# Reshaping a nanobody against a transglycosylase SLT domain

The target is a transglycosylase SLT domain protein from Paenibacillaceae, possibly a single domain of a longer chain. Its site was a largely helical surface where aromatic side chains lay among charged and polar ones.

Target sequence: MSMLRKKRLYAVIFIGTVLALFSSQWLGYLIYPIHYEQEIREIAKDYGVDPLFMAAIVRVESNFKPDKSSKKNAMGLMQIMPETGEWVLEQAGFRDNTIGDLYEPTLNLKTGAWYLRFLHNMYDGLEGERTDRDRMALVAAAYNAGPGKVRQWLNEGVWDGKEATLSEVPFGETRHYVHRVLYYYKKYEALYAEDWS

Starting nanobody (VHH): DVQLQESGGGSVQAGGSLTLSCTASGLIDNKVIMGWYRQAPGKERELIATIFYDGLSFYKDSVQGRFIITRDNTGDNTKSTVTLQMNRLKPEDTAVYYCNTSWWPSQDRTWGQGTRVTVSS

Co-folded model of the target and the binder:
């Protein structure tokens, strides 16, 4: 094998190796980063919620910005409303904290994870077969529109609580929200599930 | 209408144990949050333990490790029973203990009549 053919072979292998490493991991992590990764994993485990679903909620709500506030005073990473925050701080026993502390990342994530667990419990055991993604759609809808509104839709037969029928959810904002949460969940599952398992 | 029936209160010496029970009935949906509060004389009612439908529980620090809340949802979905096992009781645990249900987002809370616990030193 000539010297020139060996140099070309090594260049092809090097470029191919660089492209494979670059495209398989780096671009995915660049486009779909998870911030607060260790806190989300630990807190989600403690509250028995899917950590990548929780991360998708954080991405949609704040894009991982802990100081975000909304016009209605939703607070921090998971955009917790003041009334919800006060209720959870009491119910979860976070008594050394006040509502203003919800901008702190760890408390915000704990409060949000507790509330997600509550929402999962609320819709567990509904009649009909539902997948894990259907349950995530229900919880995401309730997180955005309020659990009372989602219960109303289920009771009136407007929505059967399945991803496949999400187009029947009356609120356009809520349909869009659920689509975004499930979209990021799928991306995060593809990128992080093996490592986070 | 939701009905709460509390039982199991009484008097014990410090270091003793008591078991409180609460049966909720007439629930539209037994997925409510259930919990125990207590109110000592001259103080506000305070939350001491809560429990989800699936049994996940949370405690006030002063009772953590001494009190155990459990929940029995067997039977029909209009009923649920919550038990509070109180161990290593202290005089500071003397209070009227109230069971409650809570359903977010209505913020409605249904309270029982309370059961008195007295812990003598």
């Amino acid at each position: 094998m000539s010297m020139l053919r060996k140099k070309r072979l090594y260049a092809v292998i090097f470029i191919g190796t660089v492209l494979a490493l670059f495209s398989s991991q780096w671009l995915g992590y660049l486009i779909y980063p998870i911030h607060y990764e260790q806190e989300i994993r630990e807190i989600a485990k403690d509250y028995g919620v899917d950590p990548l679903f929780m991360a998708a909620i954080v991405r949609v709500e704040s894009n991982f910005k802990p100081d975000k506030s909304s016009k209605k005073n939703a607070m921090g990473l998971m955009q917790i409303m003041p009334e919800t925050g006060e209720w959870v701080l009491e119910q979860a026993g976070f008594r050394d904290n006040t509502i203003g502390d919800l901008y702190e990342p760890t408390l915000n994530l704990k409060t949000g994870a507790w509330y997600l667990r509550f929402l999962h419990n609320m819709y567990d055991g509904l009649e009909g077969e539902r997948t894990d993604r259907d349950r995530m759609a229900l919880v995401a809808a309730a997180y955005n529109a309020g659990p009372g509104k989602v219960r109303q839709w289920l009771n009136e037969g407007v929505w059967d609580g399945k991803e496949a029928t999400l187009s029947e959810v009356p609120f356009g904002e809520t349909r869009h929200y659920v689509h975004r949460v499930l979209y990021y969940y799928k991306k995060y599952e593809a990128l992080y599930a093996e490592d986070w398992s | 209408d939701v009905q709460l029936q509390e039982s199991g209160g009484g008097s014990v010496q410090a270091g003793g144990s008591l078991t409180l029970s609460c049966t909720a009935s007439g629930l539209i949906d037994n997925k409510v949050i259930m919990g125990w509060y207590r109110q000592a004389p001259g103080k506000e009612r305070e939350l001491i333990a809560t429990i989800f439908y699936d049994g996940l529980s949370f405690y006030k620090d002063s009772v953590q490790g001494r009190f155990i809340i459990t929940r029995d949802n067997t039977g029909d979905n209009t009923k649920s029973t919550v038990t509070l096992q109180m161990n290593r009781l202290k005089p500071e645990d003397t209070a009227v203990y109230y069971c409650n249900t809570s359903w977010w987002p209505s913020q409605d809370r249904t309270w029982g009549q309370g059961t008195r616990v007295t812990v003598s030193s």

Residues are numbered sequentially along each chain, without an antibody numbering scheme. All structures and outcomes here were computed from predicted interfaces, and none was measured. Each mutant was compared with the parent, meaning the best design up to that point.

## CDR2 beside the target's Arg117

The first mutant combined D54K and L56R, and it ranked far lower than the starting design. In the parent, the binder's Asp54 formed a salt bridge with the target's Arg117 and hydrogen bonds with Asn121, while Leu56 rested against the target's Tyr47 and Arg117. The mutant could not be placed reliably. Losing the bridge and bringing positive charges toward an arginine plausibly hurt, although the swaps were not separated here.

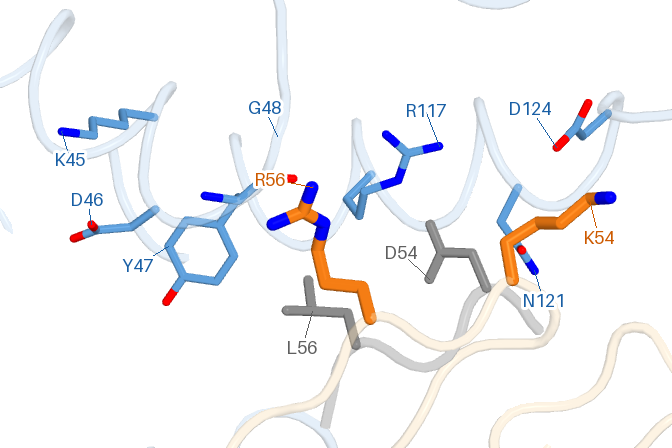
D54K and L56R near the target's Tyr47, Arg117 and Asn121, with old side chains in gray, new ones in orange and target residues in blue. Each close-up shows one of several predicted models, with close polar atoms joined by dashes; the description keeps to bonds found in a majority of the models.

## CDR3 around the target's Trp87

With S102R, the design came out far behind in the prediction. The binder's small Ser102 had hydrogen-bonded to the target's Trp87, and with arginine there the model found no convincing arrangement of the complex. The long, positive side chain may not have fitted so close to the tryptophan.

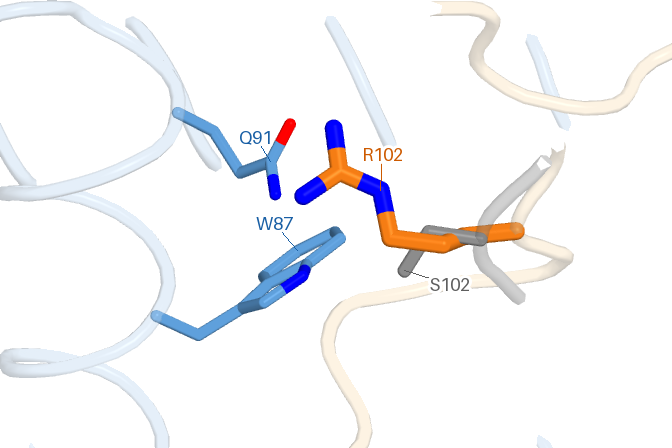
S102R laid onto the parent's pose, with the target's Trp87 and Gln91.

Q107R scored level with the parent and was not kept. The binder's Gln107 had no lasting partner, whereas arginine made a salt bridge to the target's Glu86. Elsewhere, the binder's Tyr37 lost its hydrogen bond to Glu90, and its Phe52 lost touch with Phe118. Those losses may have offset the bridge, and exposed charge pairs often add little because water already satisfies both partners.

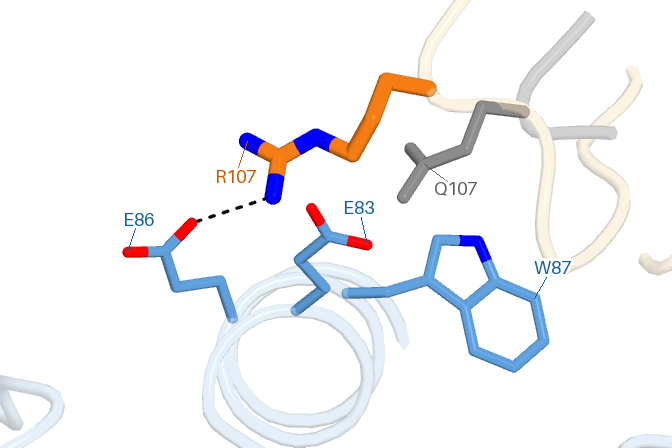
Q107R with the target's Glu83, Glu86 and Trp87.

The W104R mutant ranked higher and became the parent. The binder's Trp104 had lain against the target's Glu83, Thr84, Trp87, Tyr115, Phe118 and Pro147, with a hydrogen bond to Tyr115. Arginine only grazed Trp87, and the binder's Tyr37 and Arg109 lost their bonds to Glu90. Its Pro105, however, now settled against Glu83 and Trp87. Removing the bulky ring may have let the loop sit more comfortably, but the contacts alone did not explain the gain.

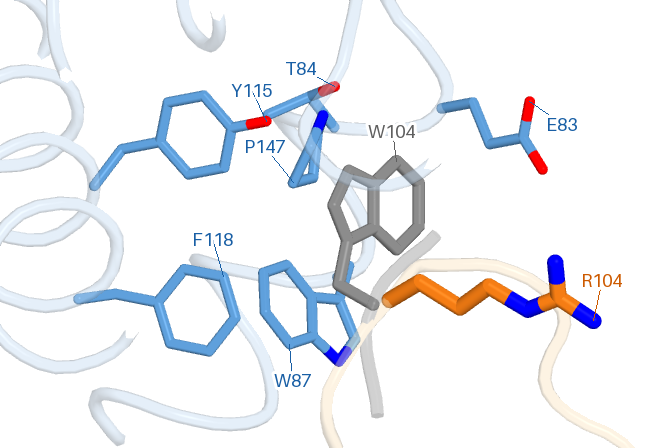
W104R with the target's Glu83, Thr84, Trp87, Tyr115, Phe118 and Pro147.

## CDR1 and CDR2 along the helix from Trp114 to Asn121

Swapping I33L and L56F together gave a design expected to be a stronger binder, and both were carried forward. Leucine at binder position 33 kept isoleucine's contacts with the target's Trp87, Trp114 and Phe118 and also reached Gln91. At 56, leucine had by now touched only the target's Arg117, while phenylalanine reached Tyr47 too. The binder's Lys31 also gained contact with Asn121, and its Pro105 with Thr84. Fuller coverage of the aromatic surface was a likely reason, though neither swap could be credited alone.

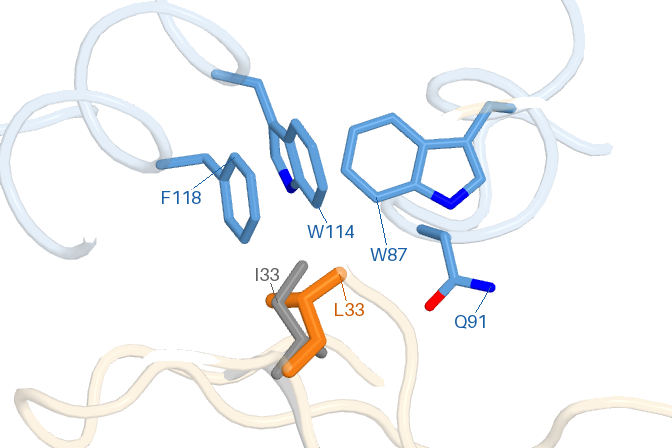
I33L with the target's Trp87, Gln91, Trp114 and Phe118.

Y53S scored below the parent. The binder's Tyr53 had only brushed the target's Asn121, and serine formed a hydrogen bond to it. Yet the binder's Asp54 lost a hydrogen bond and close contact with that same asparagine, and Lys31 slipped away from it. The tyrosine perhaps helped hold its neighbours in place, a role the new bond could not replace.

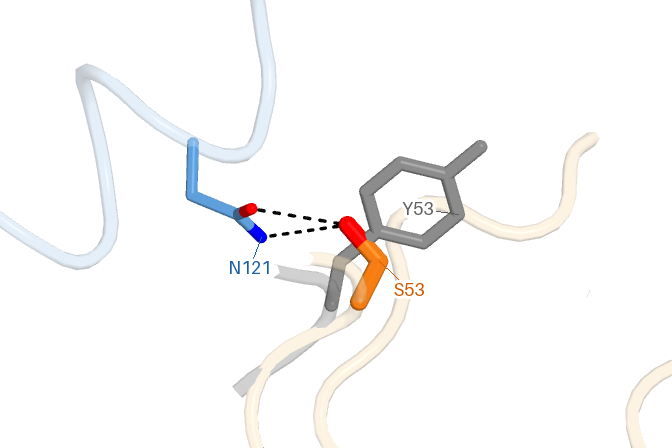
Y53S beside the target's Asn121.

The pair F52R and P105V was much less likely to bind, by the model. The binder's Phe52 had nestled among the target's Trp114, Arg117, Phe118 and Asn121, and Pro105 had lain against Glu83, Thr84 and Trp87. No dependable pose emerged for the mutant. A positive charge in a largely aromatic hollow beside Arg117 seemed a poor match, but the valine may have contributed.

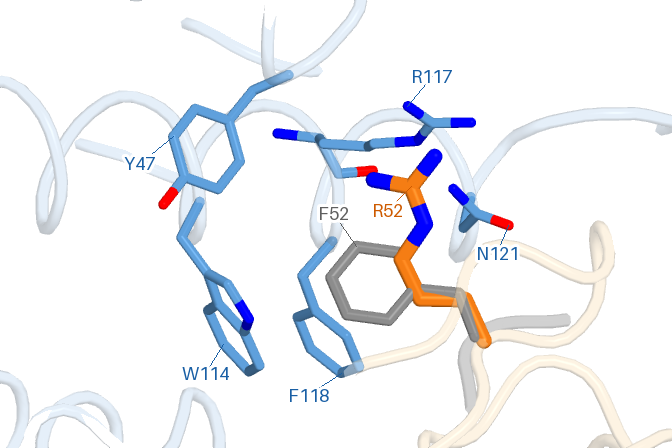
F52R laid onto the parent's pose, with the target's Tyr47, Trp114, Arg117, Phe118 and Asn121.

Another pair, F52V and F58K, fell far behind in the prediction. Of the old partners of the binder's Phe52, the short valine retained only Asn121. Lysine at 58 still met the target's Tyr47 and Ala92 but lost the contact phenylalanine had made with Trp114. Both swaps thus withdrew from Trp114, which suggested that covering this ring mattered.

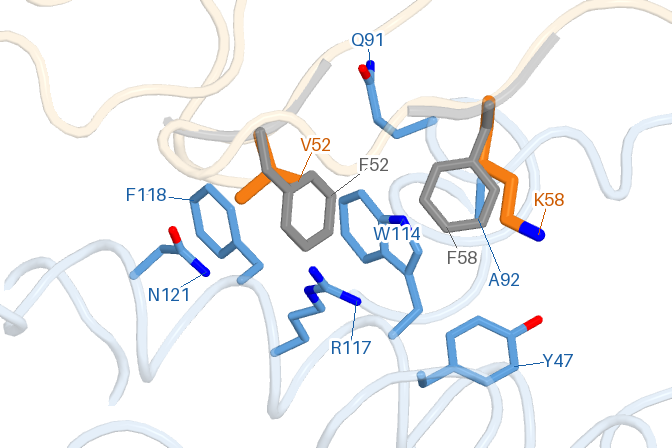
F52V and F58K with target residues including Tyr47, Ala92, Trp114, Phe118 and Asn121.

On its own, F52P ranked far lower. Proline made no consistent contact in the hollow that phenylalanine had filled. The binder's Asp54 also lost part of its hold on Asn121, and its Phe56 left Arg117, while new contacts from Phe58 to the target's Gly93 and from Trp103 to Pro147 did not compensate. Proline is short and restricts the backbone, so it probably both emptied the hollow and disturbed CDR2.

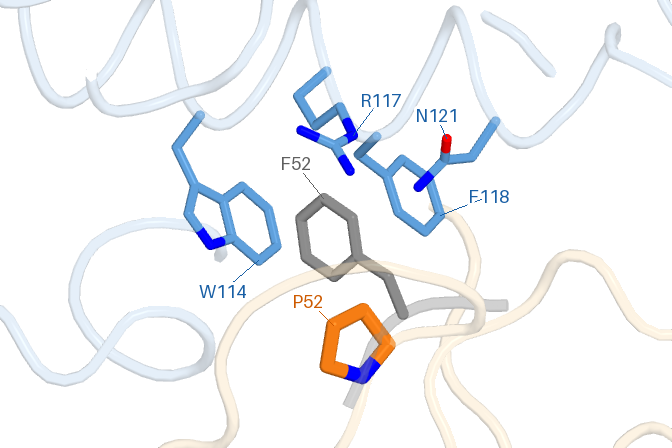
F52P with the target's Trp114, Arg117, Phe118 and Asn121.

## The CDR3 tip at the target's Glu83

P105A left the ranking essentially unchanged, so proline stayed. Alanine preserved the contacts with the target's Glu83 and Trp87 but not Thr84, and the binder's Thr50 sat less closely against Gln91. A small nonpolar side chain appeared sufficient here, even without proline's rigidity.

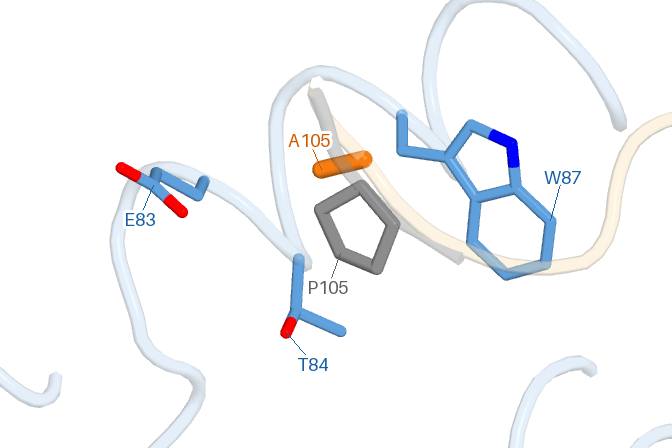
P105A with the target's Glu83, Thr84 and Trp87.

The S106G mutant finished even with the parent in the prediction and was set aside. The binder's Ser106 had hydrogen-bonded to the target's Glu83, which glycine merely skimmed, and Lys31 lost its contact with Asn121. The serine's bond was evidently worth little.

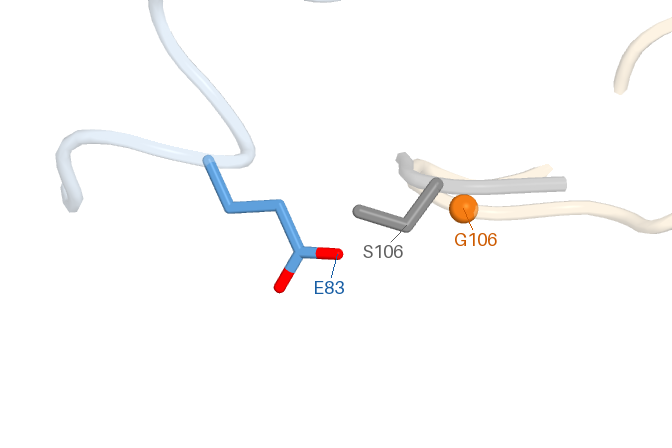
S106G beside the target's Glu83.

## The hollow between the target's Trp114 and Phe118

F52M scored above the parent and replaced it. Like phenylalanine, methionine lay against the target's Trp114, Arg117 and Phe118, though it gave up Asn121. The binder's Phe58 gained contact with Gly93 and its Ser102 with Trp87, while Leu33 drew away from Trp87 and Phe118, and Lys31 from Asn121. Methionine is uncharged, unlike arginine, and reaches farther than valine or proline. Its flexibility may have allowed a better fit than the rigid ring, although the mixed contact changes left that uncertain.

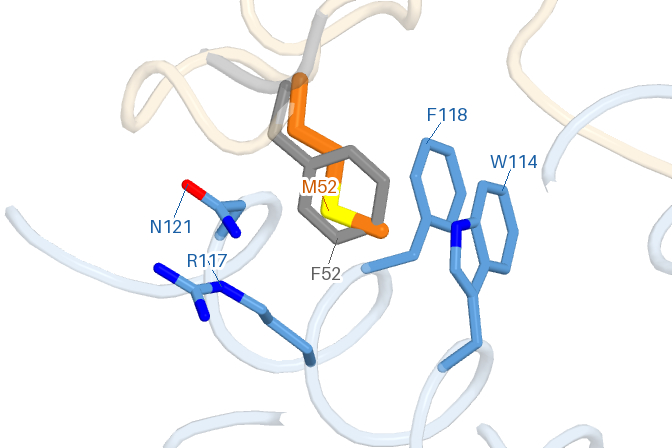
F52M with the target's Trp114, Arg117, Phe118 and Asn121.

## Around the target's Trp87 and Gln91

Together, S106T and R109Y ranked about the same as the parent, and neither was retained. Threonine at binder position 106 lost serine's hydrogen bond to the target's Glu83. Tyrosine at 109 leaned on the target's Trp87 and hydrogen-bonded to Gln91, both of which arginine had only skirted. The binder's Tyr37 also gained bonds to Glu90 and Gln91, and its Pro105 reached Tyr115. The contacts did not reveal why these additions brought no benefit.

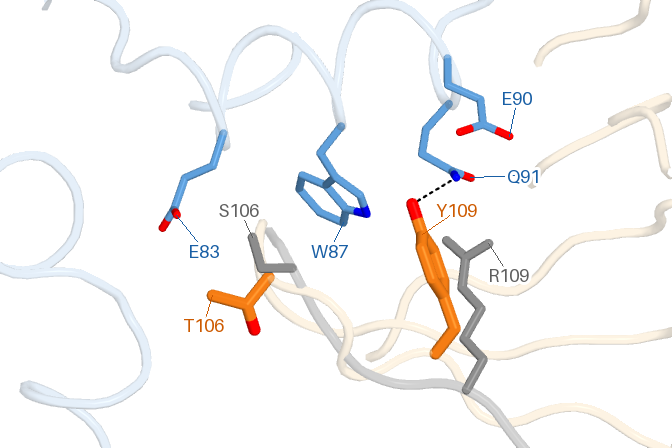
S106T and R109Y with the target's Glu83, Trp87, Glu90 and Gln91.

S102D was about as likely to bind as the parent, by the model, and serine remained. Aspartate kept both the hydrogen bond and the close contact with the target's Trp87. Among shifts elsewhere, the binder's Leu33 regained Trp87, while its Pro105 lost Glu83 and Thr84. Set beside the earlier arginine, this suggested that position 102 suited a short side chain able to accept a hydrogen bond.

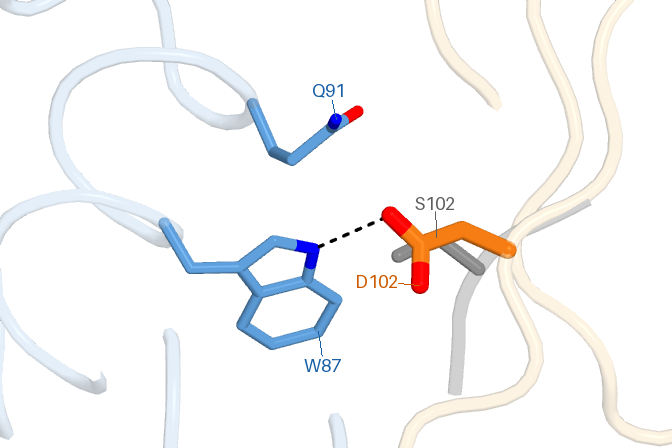
S102D with the target's Trp87 and Gln91.

## CDR2 from Arg117 across to Gln91

The mutant carrying D54G and R109N was expected to be a far weaker binder. Glycine at binder position 54 gave up aspartate's salt bridge to the target's Arg117 and its hydrogen bonds to Asn121. Asparagine at 109 found no stable partner, but arginine had contributed only fleeting contacts. The binder's Lys31 also lost its bond to the backbone of Asp124, and new Tyr37 bonds to Glu90 and Gln91 did not rescue the design. Losing Asp54 was the likelier cause, though it was never tested alone.

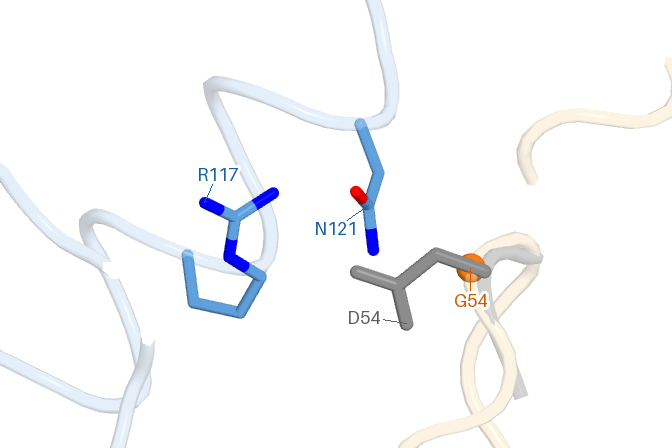
D54G with the target's Arg117 and Asn121.

F56R came out neither ahead nor behind in the prediction, leaving phenylalanine in place. Arginine still lay along the target's Tyr47 and Arg117 and added hydrogen bonds to the backbone of Asp46 and Tyr47. It also brought positive charge close to Arg117, and the binder's Asp54 lost its hydrogen bonds to Asn121, so gains and costs may have cancelled. This tolerance, albeit in a different parent, pointed to D54K as the main problem in the first mutant.

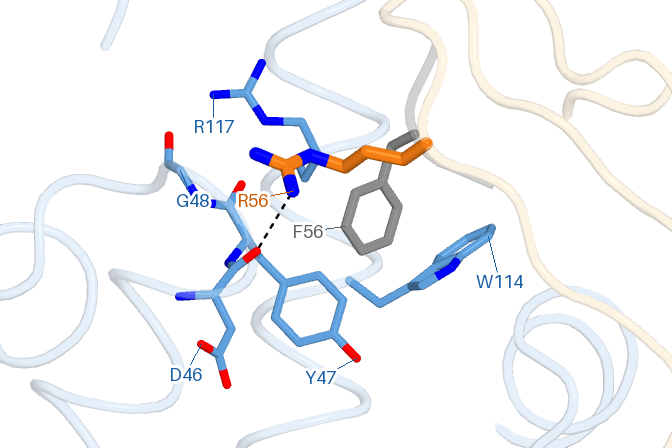
F56R with the target's Asp46, Tyr47, Gly48, Trp114 and Arg117.

T50E scored far below the parent. The binder's Thr50 had sat against the target's Gln91 and hydrogen-bonded to its backbone. Glutamate kept the contact but lost the bond, and the binder's Ser102 loosened against Trp87, although Tyr37 gained a bond to Glu90. Glutamate cannot normally donate a hydrogen bond to a backbone carbonyl as threonine can, and its charge may have been costly to shelter from water.

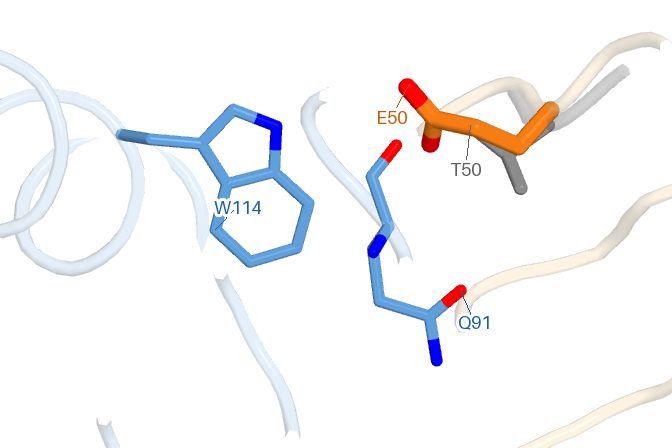
T50E with the target's Gln91 and Trp114.

## CDR1 beside the target's Arg151

D29W made no real difference to the ranking and was not adopted. The binder's Asp29, salt-bridged to the target's Arg151 in the starting design, only grazed it in this parent. Tryptophan spread across the target's Met122, Tyr123, Leu126, Arg151 and Leu154. The contacts did not explain why so much added surface went unrewarded.

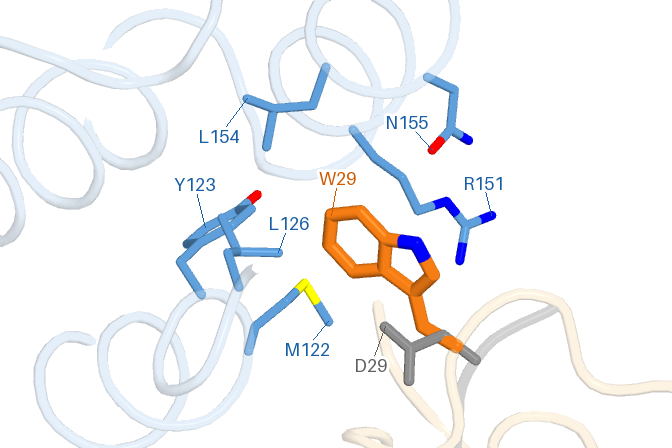
D29W with the target's Met122, Tyr123, Leu126, Arg151, Leu154 and Asn155.

## What the target wants from a binder

The best design carried I33L, F52M, L56F and W104R. It ranked far higher than the starting nanobody, and its interface was predicted with confidence.

Final nanobody: DVQLQESGGGSVQAGGSLTLSCTASGLIDNKVLMGWYRQAPGKERELIATIMYDGFSFYKDSVQGRFIITRDNTGDNTKSTVTLQMNRLKPEDTAVYYCNTSWRPSQDRTWGQGTRVTVSS

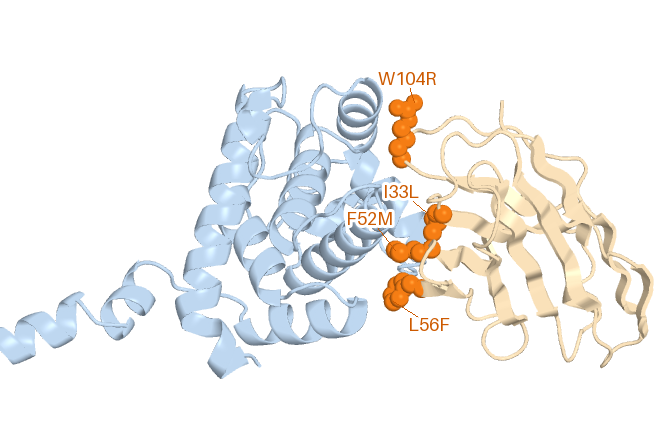
The whole final complex, with the target in pale blue, the binder in pale orange and side chains that differ from the start as orange spheres.

The predictions favored an interface centred on CDR2. Binder position 52 did best with a long, uncharged, hydrophobic side chain among the target's Trp114, Arg117 and Phe118, with methionine ahead of phenylalanine. Around it, the model preferred threonine at 50 for the backbone bond to Gln91, tyrosine over serine at 53 and, judging from paired swaps, aspartate at 54 for Arg117 and Asn121. Leu33 and Phe56 helped as a pair, although 56 also accepted arginine, and Phe58 was probably worth keeping.

In CDR3, the predictions favored a short polar residue at 102 facing the target's Trp87, arginine over tryptophan at 104, and either proline or alanine at 105. Added contacts from binder positions 29, 107 and 109 brought no clear gain.

The model disfavored glutamate at 50, proline at 52 and arginine at 102, along with paired swaps that shortened or charged residue 52 or removed Asp54. Overall, filling the aromatic hollow while preserving the polar bonds beside it appeared to matter more than adding contacts around the edge.